Designing an antibody Fv against a Chloroflexota reductase

The target is hydroxymethylglutaryl-CoA reductase from a Chloroflexota bacterium, possibly just one domain of it.

Target sequence: MLLIPPALLSKLYVKGSLNCSPENSEFKLKNVLAPSTIIGFEKVEVDGAPYPLDKVLLSKKNSVRLAASVTPQAPFLLNINEEVKVTLEGLKLSPGFHRIALHLESKEVGEVEIPVEDTVWES

Starting heavy and light chains, each numbered sequentially: VH: EVKLHQSGAELVNPGASVKISCKAPGYSFTSSWMEWVKQRPGHGLEWIGEIYPRSGRTNYNEKFKDKATFTADTSSNTAYMQLSSLTSDDSAVYYCAKDLFLYWGQGTTVTVSS VL: DIELTQSPSSMYASLGERVTITCKASQDIISFLNWFQQKPGKSPKTLIYHASFLFDGVPSRFSGSGSGQDYSLIISSLEFEDMGIYYCLQIFTEPFTFGGGTKLELK

A model of the two together, with the target as the first chain:
């Protein structure tokens, strides 16, 4: 099975966008690779531990969806050059280096793992 | 739509250095990699490498790692490529590109005098 | 490095003709292949991304197809403004590499 290189998928992450507010953590992705019809999320990991999909929000423009609500029948479209904000509700990240992984399925490219690696700074 | 503006043509002496600039819109500059490409007649298009302007992280094509140096200035939304130890083989049109080559600058012609 | 072999290197075609340009990769690149048009004295312009998706503002007479190692750019009905050089590019793995180009001229 031929896998999409992690280095290529890491280019979707908008570096420096990992940010912690008092209630949430969030980051941005920008689709520079291919049109993506996201038909499901398999899991989201934070520093190697699973994070509940019903606490993961996907925002673009004025639209907000739960990752848990994304199905083949109710897909999430992310066109070329579109940005999406990913919000992890209730996640408080300590200052320092963190790894987040999004495991999802795209209708066009299949199963993908999007790595998000960055440093949260003391505010 | 991302509009990229490059610095003007350069006529330079062998052995010298030249620095080419590429300005992007602020909303675009820090959100993705900036790519650099060389085009010579008879040699097609060659990827030189890339820089992530927000972090300054670079990836070079091994062929060019001793020739090209990338920098970026986020306050002016401008990326730079410096070419060193110029020879006639460095005479080319150089492009910046963004969002994995979806958008291209207008090109900068570098001519190394013989 | 992934080698992209374009065919033909040049061709002549008549207005209204269907034109097909091919790009063969030295390995499977999972459709991470883009097509560009370059007119004389101009920078490249994106036509197709991810093998088959039309970039914004590109006329619908352009289309792309293929998967694995074999890709094609198709112009359904050639127009005068389509003269120029066409390049494929793989973005699957670094170093990113271009095909050698296909020069399209009016017959």
């Amino acid at each position: 099975m031929l896998l999409i290189p992690p280095a290529l998928l890491s280019k979707l992450y908008v570096k420096g966008s990992l940010n912690c507010s008092p209630e949430n953590s969030e980051f941005k992705l920008k689709n520079v690779l291919a049109p993506s019809t996201i038909i499901g999320f398999e899991k989201v990991e934070v520093d190697g531990a699973p994070y509940p999909l019903d606490k993961v929000l996907l925002s673009k423009k004025n639209s907000v969806r739960l990752a848990a609500s994304v199905t083949p029948q109710a897909p999430f479209l992310l066109n070329i050059n579109e940005e999406v904000k990913v919000t992890l509700e209730g996640l408080k990240l300590s200052p320092g280096f963190h790894r987040i992984a999004l495991h999802l399925e795209s209708k066009e490219v299949g199963e993908v793992e999007i790595p998000v690696e960055d440093t949260v700074w003391e505010s | 739509e991302v509009k990229l503006h490059q610095s003007g043509a350069e006529l330079v002496n062998p052995g010298a250095s030249v620095k080419i600039s590429c300005k992007a819109p602020g909303y675009s500059f820090t959100s993705s990699w900036m790519e650099w490409v060389k085009q010579r007649p008879g040699h097609g298009l060659e990827w030189i490498g890339e820089i992530y302007p927000r972090s300054g992280r670079t990836n070079y094509n091994e062929k060019f790692k001793d020739k090209a140096t990338f920098t970026a200035d986020t306050s002016s939304n401008t990326a730079y490529m410096q070419l060193s130890s110029l020879t006639s083989d460095d005479s080319a049109v150089y492009y910046c590109a963004k969002d994995l080559f979806l958008y291209w600058g207008q090109g900068t012609t570098v001519t190394v005098s013989s | 490095d992934i080698e992209l072999t374009q065919s033909p290197s040049s061709m002549y075609a008549s207005l209204g003709e269907r034109v097909t340009i091919t790009c063969k990769a030295s390995q499977d690149i999972i459709s991470f292949l883009n097509w560009f048009q370059q007119k004389p004295g101009k920078s490249p312009k994106t036509l197709i991304y991810h093998a088959s998706f039309l970039f914004d503002g590109v006329p619908s007479r352009f289309s792309g197809s293929g998967s694995g190692q074999d890709y094609s750019l198709i112009i359904s009905s050639l127009e005068f403004e389509d003269m120029g050089i066409y390049y494929c590019l793989q973005i699957f793995t670094e170093p990113f590499t271009f095909g050698g180009g296909t020069k399209l001229e009016l017959k």

All structures and outcomes here are predictions from modelled interfaces, not measurements.

Trial 1. What does heavy p.Asp99Tyr, in CDR-H3, do to the starting design? Result: Predicted binding is far weaker. Heavy Asp99 forms a salt bridge with target Lys30 and rests against target Val32, whereas the tyrosine variant cannot be placed reliably on the target. Losing the charge and adding a bulky ring are both plausible causes.

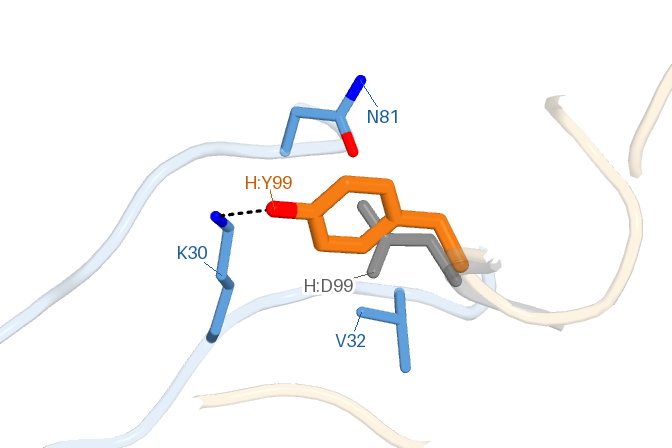
Heavy p.Asp99Tyr beside target Lys30, Val32 and Asn81, with the old side chain gray, the new one orange and target residues blue. Dashes in these pictures mark polar contacts in a single prediction; the text goes by what most predictions agree on, which may be fewer bonds.

Trial 2. How does heavy p.Trp33Glu + p.Leu100Gln, in CDR-H1 and CDR-H3, fare? Result: It underperforms badly in silico. Both original residues lie against target Lys11, and heavy Leu100 also meets target Val32 and Leu33. The polar pair yields no trustworthy binding arrangement. Removing hydrophobic surface probably matters, but neither replacement can be singled out.

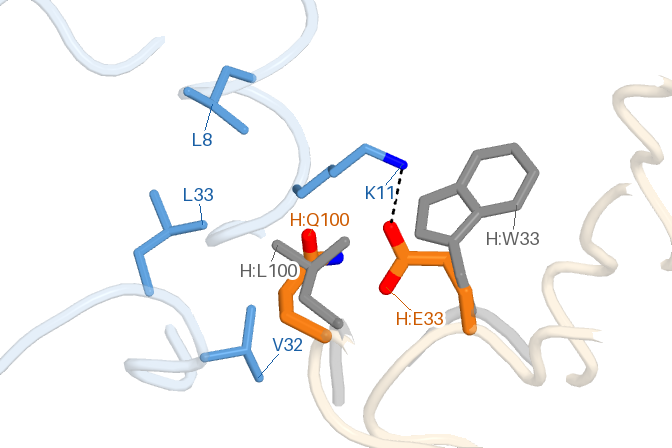
Heavy p.Trp33Glu + p.Leu100Gln with target Leu8, Lys11, Val32 and Leu33.

Trial 3. What follows from light p.Phe92Val, in CDR-L3? Result: Predicted binding is about the same. Valine touches target Pro5 as phenylalanine does, and light Ile30 picks up target Ile4. A smaller hydrophobic residue seems sufficient here, but the starting design remains the best design so far.

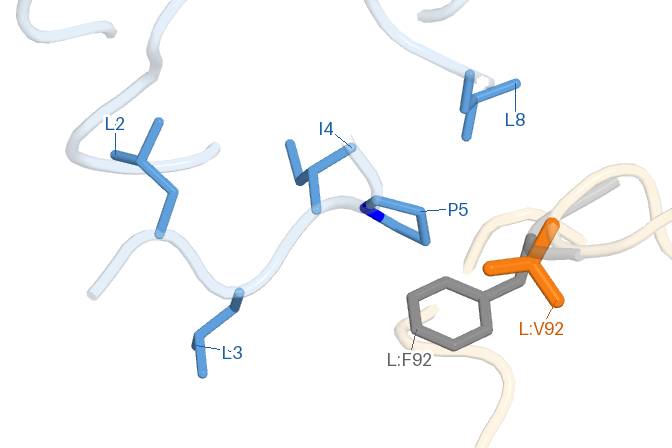
Light p.Phe92Val with target Leu2, Leu3, Ile4, Pro5 and Leu8.

Trial 4. And light p.Phe53Ile, in CDR-L2? Result: The modelled interface deteriorates. Both side chains contact target Pro35, so the contacts alone do not explain the loss. A flat aromatic face may cover the proline ring better than a branched side chain does.

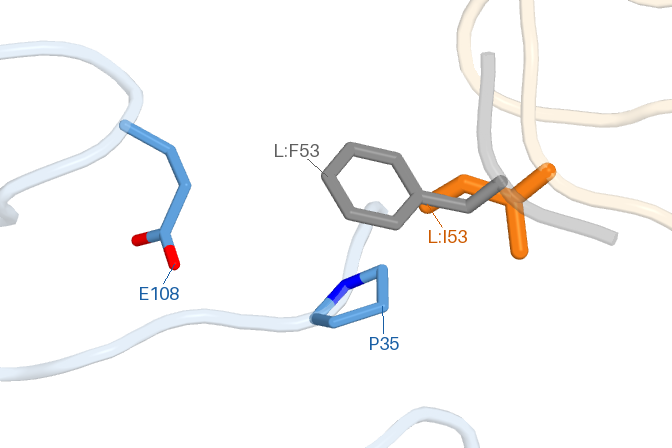
Light p.Phe53Ile near target Pro35 and Glu108.

Trial 5. What does heavy p.Leu100Glu do in CDR-H3? Result: It is expected to hurt greatly. Leucine's contacts with target Lys11, Val32 and Leu33 give way to a complex too uncertain to interpret. Although a lysine is nearby, a carboxylate would probably shed water at high cost beside valine and leucine. This fits the glutamine variant too, and suggests that the position needs a nonpolar residue.

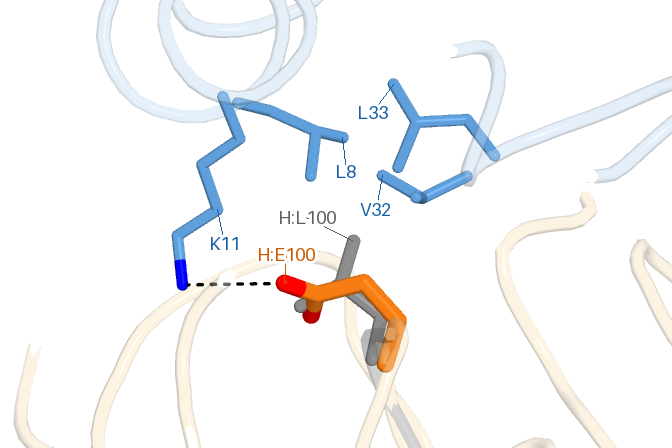
Heavy p.Leu100Glu with target Leu8, Lys11, Val32 and Leu33.

Trial 6. What comes of heavy p.Arg57Glu, in CDR-H2? Result: Predicted binding is stronger. Arginine holds a positive charge close to target Lys15, while glutamate forms a salt bridge with that lysine. Turning repulsion into attraction is the likely benefit, and this becomes the best design so far.

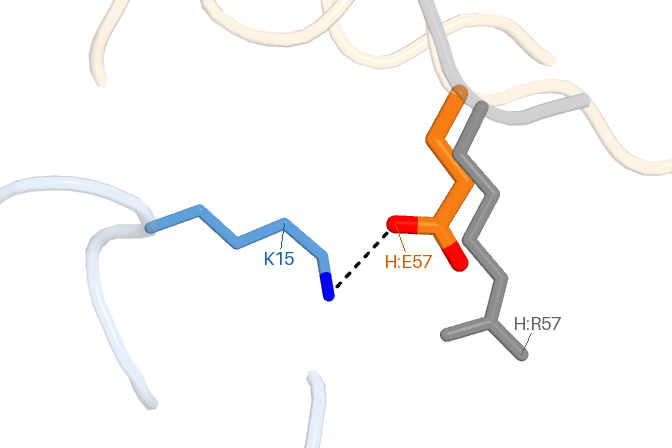
Heavy p.Arg57Glu beside target Lys15.

Trial 7. What if heavy p.Glu57Asp shortens that side chain? Result: The design performs comparably in silico. Aspartate keeps the salt bridge to target Lys15, although heavy Trp33 loses touch with that lysine and heavy Arg54 loses its hydrogen bond to the backbone of target Gly16. Charge appears to matter more than length. Glutamate stays.

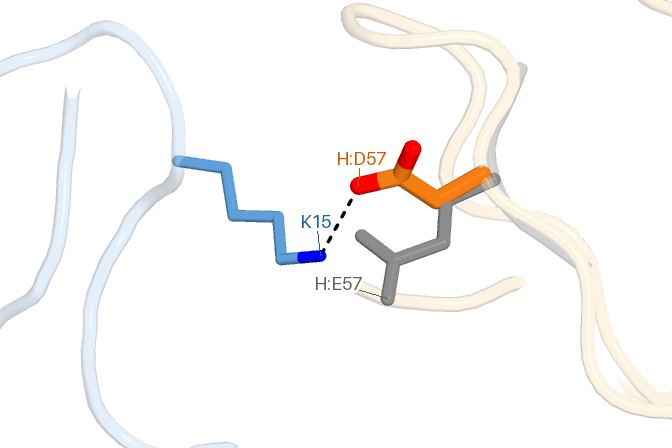
Heavy p.Glu57Asp beside target Lys15.

Trial 8. How does heavy p.Ser28Thr + light p.Tyr49Trp, in CDR-H1 and the light framework, compare? Result: It underperforms in silico and is dropped. Heavy residue 28 only grazes target Lys30 either way. Light Tyr49 lies against target Ala34, Pro35 and Ile80. Tryptophan keeps Ile80 but trades the others for packing and a backbone hydrogen bond at target Leu33, while heavy Leu102 loses Ile80. The larger ring may disturb the fit, though it is not tested alone.

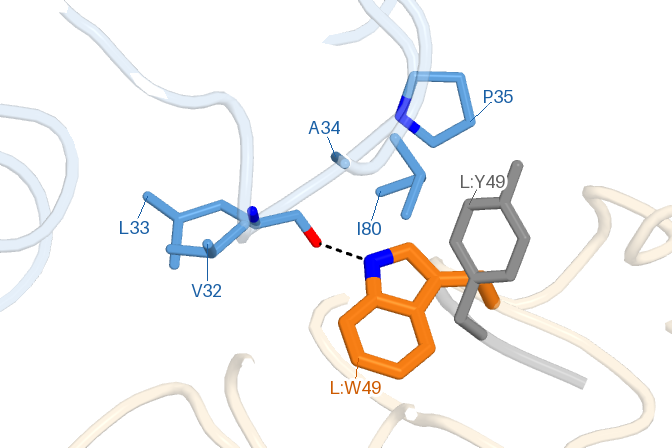
Light p.Tyr49Trp with target Val32, Leu33, Ala34, Pro35 and Ile80.

Trial 9. What about light p.Ile30Leu + p.Tyr49Arg, in CDR-L1 and the framework? Result: The modelled interface improves, and both replacements carry forward. Light Leu30 extends isoleucine's contact with target Leu2 to Leu3 and Ile4. Light Arg49 gives up target Ala34 and Pro35, keeps Ile80 and hydrogen-bonds to the backbone of target Val32. Elsewhere, heavy Leu102 gains target Asn81, and heavy Arg54 loses its bond to target Gly16. Broader hydrophobic coverage could help, as could arginine's flexible reach to the backbone, but their shares cannot be separated.

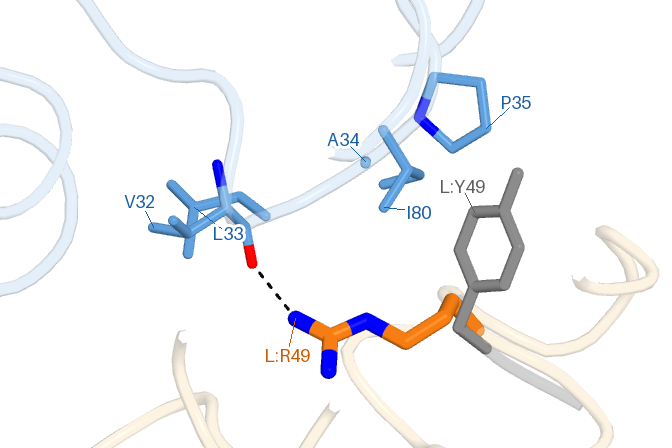
Light p.Tyr49Arg with target Val32, Leu33, Ala34, Pro35 and Ile80.

Trial 10. What is the effect of heavy p.Tyr52Gln, in CDR-H2? Result: It outperforms the best design so far in silico and takes its place. Glutamine still lies against target Lys15 but lacks tyrosine's hydrogen bond to its backbone. Heavy Arg54 and Ser55 now contact that lysine, and light Phe32 gains contact with target Leu33. The slimmer side chain may let the loop settle around Lys15, outweighing the lost bond.

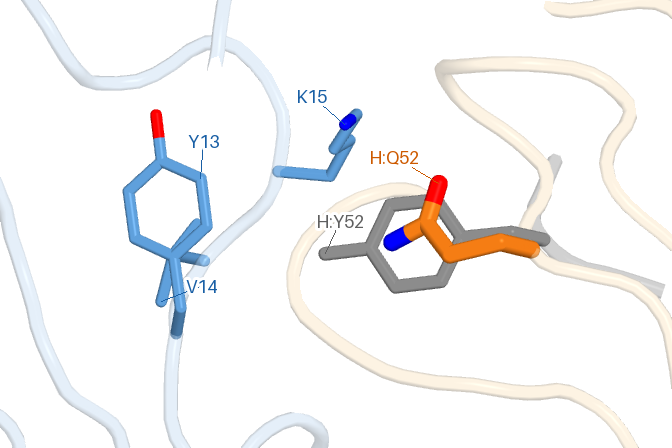
Heavy p.Tyr52Gln near target Tyr13, Val14 and Lys15.

Trial 11. Where does light p.Phe32Leu + p.Phe92Val, in CDR-L1 and CDR-L3, lead? Result: Predicted binding is weaker, so both phenylalanines stay. Light Leu32 keeps target Ile4 and Leu8 but loses Leu33, and light Val92 keeps target Pro5 but loses Leu2. Neighbours shift as well: heavy Leu100 trades target Lys11 for Leu8, and light Leu30 loses target Ile4. Light Val92 is tolerated in trial 3, but on a different background. Shrinking both rings together may leave this hydrophobic patch underfilled.

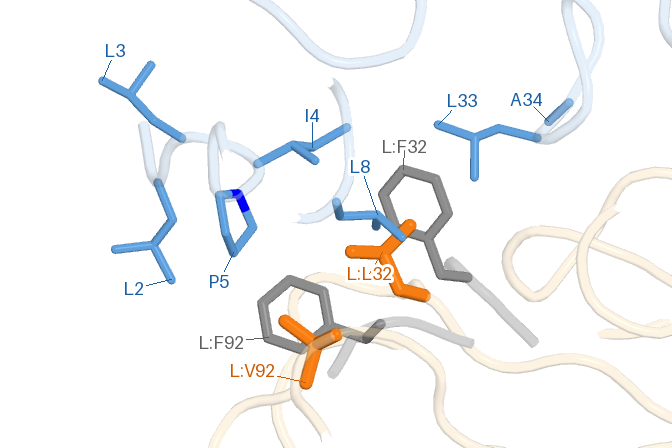
Light p.Phe32Leu + p.Phe92Val with target Leu2, Leu3, Ile4, Pro5, Leu8, Leu33 and Ala34.

Trial 12. How does light p.Phe92Tyr play out in CDR-L3? Result: The modelled interface is essentially level. Tyrosine keeps target Pro5, loses Leu2 and adds a hydrogen bond to the backbone of target Leu3. The gain and loss may cancel, and phenylalanine is retained.

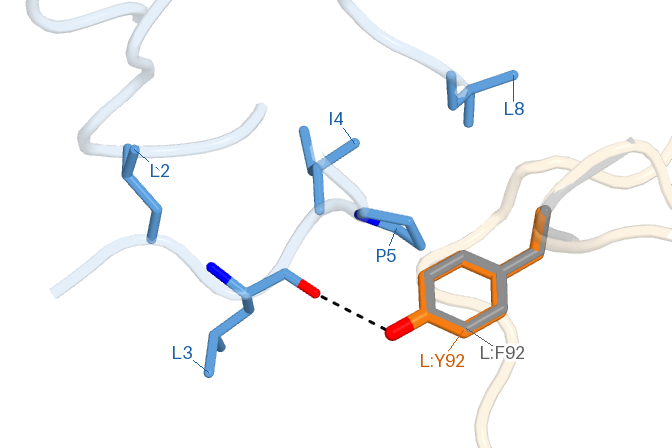
Light p.Phe92Tyr with target Leu2, Leu3, Ile4, Pro5 and Leu8.

Trial 13. What happens with light p.Phe32Val, in CDR-L1? Result: It is expected neither to help nor to hurt, and is not adopted. Valine keeps target Ile4 but loses Leu8 and Leu33. Heavy Leu100 loses target Lys11 and heavy Leu102 loses target Asn81, while light Arg49 gains a hydrogen bond to the backbone of target Leu33. The contacts do not readily explain this tolerance, which cautions against blaming trial 11 on position 32 alone.

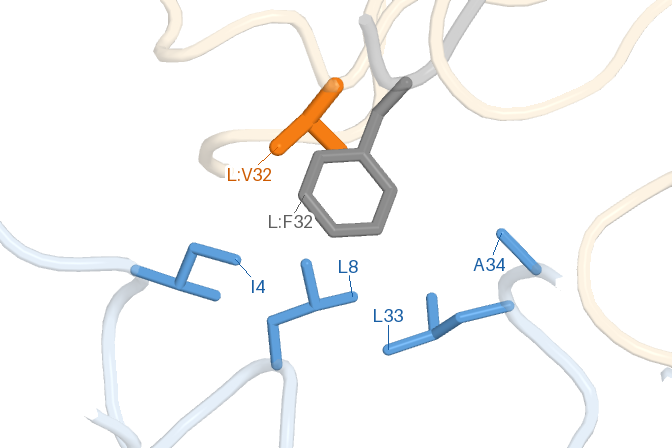
Light p.Phe32Val with target Ile4, Leu8, Leu33 and Ala34.

Trial 14. What does light p.Asp28Ala change in CDR-L1? Result: Predicted binding hardly moves. Aspartate rests on target Leu2, which alanine only brushes. A carboxylate offers a leucine little, so this contact probably contributes little. The best design so far is unchanged.

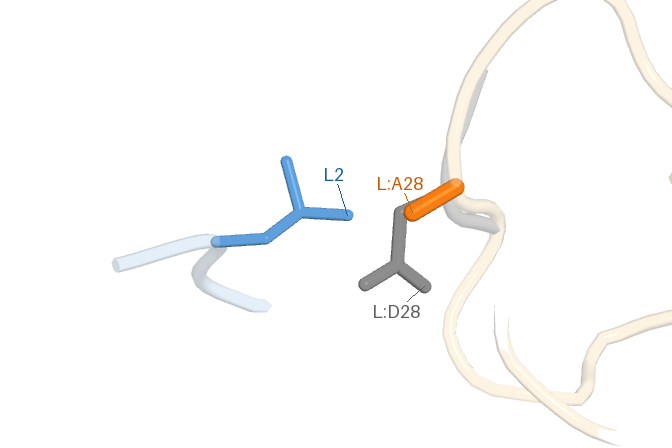
Light p.Asp28Ala beside target Leu2.

Trial 15. How does heavy p.Trp33Phe, in CDR-H1, perform? Result: The replacement is expected to hurt and is discarded. Phenylalanine still meets target Lys11, heavy Arg54 gains target Gly16, and light Leu30 loses target Ile4. Tryptophan's broader, electron-rich ring may better suit lysine's hydrocarbon stem and positive tip, which would also fit trial 2.

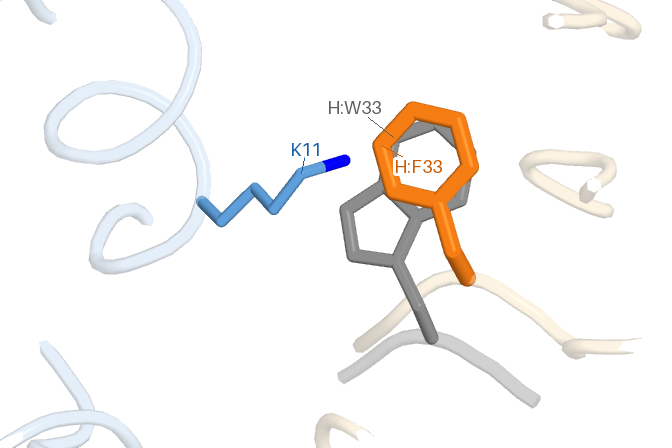
Heavy p.Trp33Phe beside target Lys11.

The overall best is the design from trial 10, carrying heavy p.Tyr52Gln + p.Arg57Glu and light p.Ile30Leu + p.Tyr49Arg. Its predicted binding is far stronger than that of the starting design, and its interface is modelled with confidence.

Final sequences: VH: EVKLHQSGAELVNPGASVKISCKAPGYSFTSSWMEWVKQRPGHGLEWIGEIQPRSGETNYNEKFKDKATFTADTSSNTAYMQLSSLTSDDSAVYYCAKDLFLYWGQGTTVTVSS VL: DIELTQSPSSMYASLGERVTITCKASQDILSFLNWFQQKPGKSPKTLIRHASFLFDGVPSRFSGSGSGQDYSLIISSLEFEDMGIYYCLQIFTEPFTFGGGTKLELK

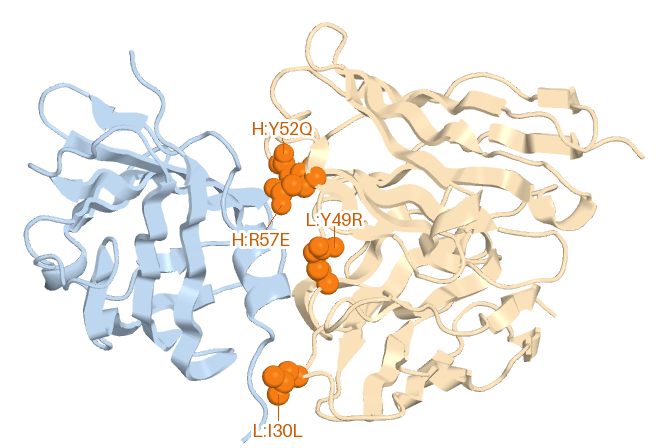
The whole final complex, with the target pale blue, the binder pale orange and side chains that differ from the start as orange spheres.

What, then, does this target want? The predictions favor meeting its lysines with acids and nonpolar cover. Heavy Asp99 pairs with target Lys30, and heavy Glu50 and light Glu94, neither varied here, pair with target Lys11. Heavy Trp33 supplies a large ring against Lys11, and heavy Leu100 a hydrophobic link across Lys11, Val32 and Leu33.

Near target Lys15, the models favor glutamine over tyrosine at heavy 52, and either acid over arginine at heavy 57. The Glu57 salt bridge does not appear in the final model, so removing the repulsion may be the more lasting benefit.

On the light chain, the predictions favor an aromatic residue at 53 against target Pro35. They also favor Leu30, on the target's hydrophobic N-terminal stretch, together with Arg49, which reaches the backbone of target Val32. Light 28, 32 and 92 tolerate the single replacements tried.

The changes to avoid, by these predictions, are polar residues at heavy 100, tyrosine at heavy 99, a smaller side chain at heavy 33, shrinking light 32 and 92 together and, less certainly, tryptophan at light 49.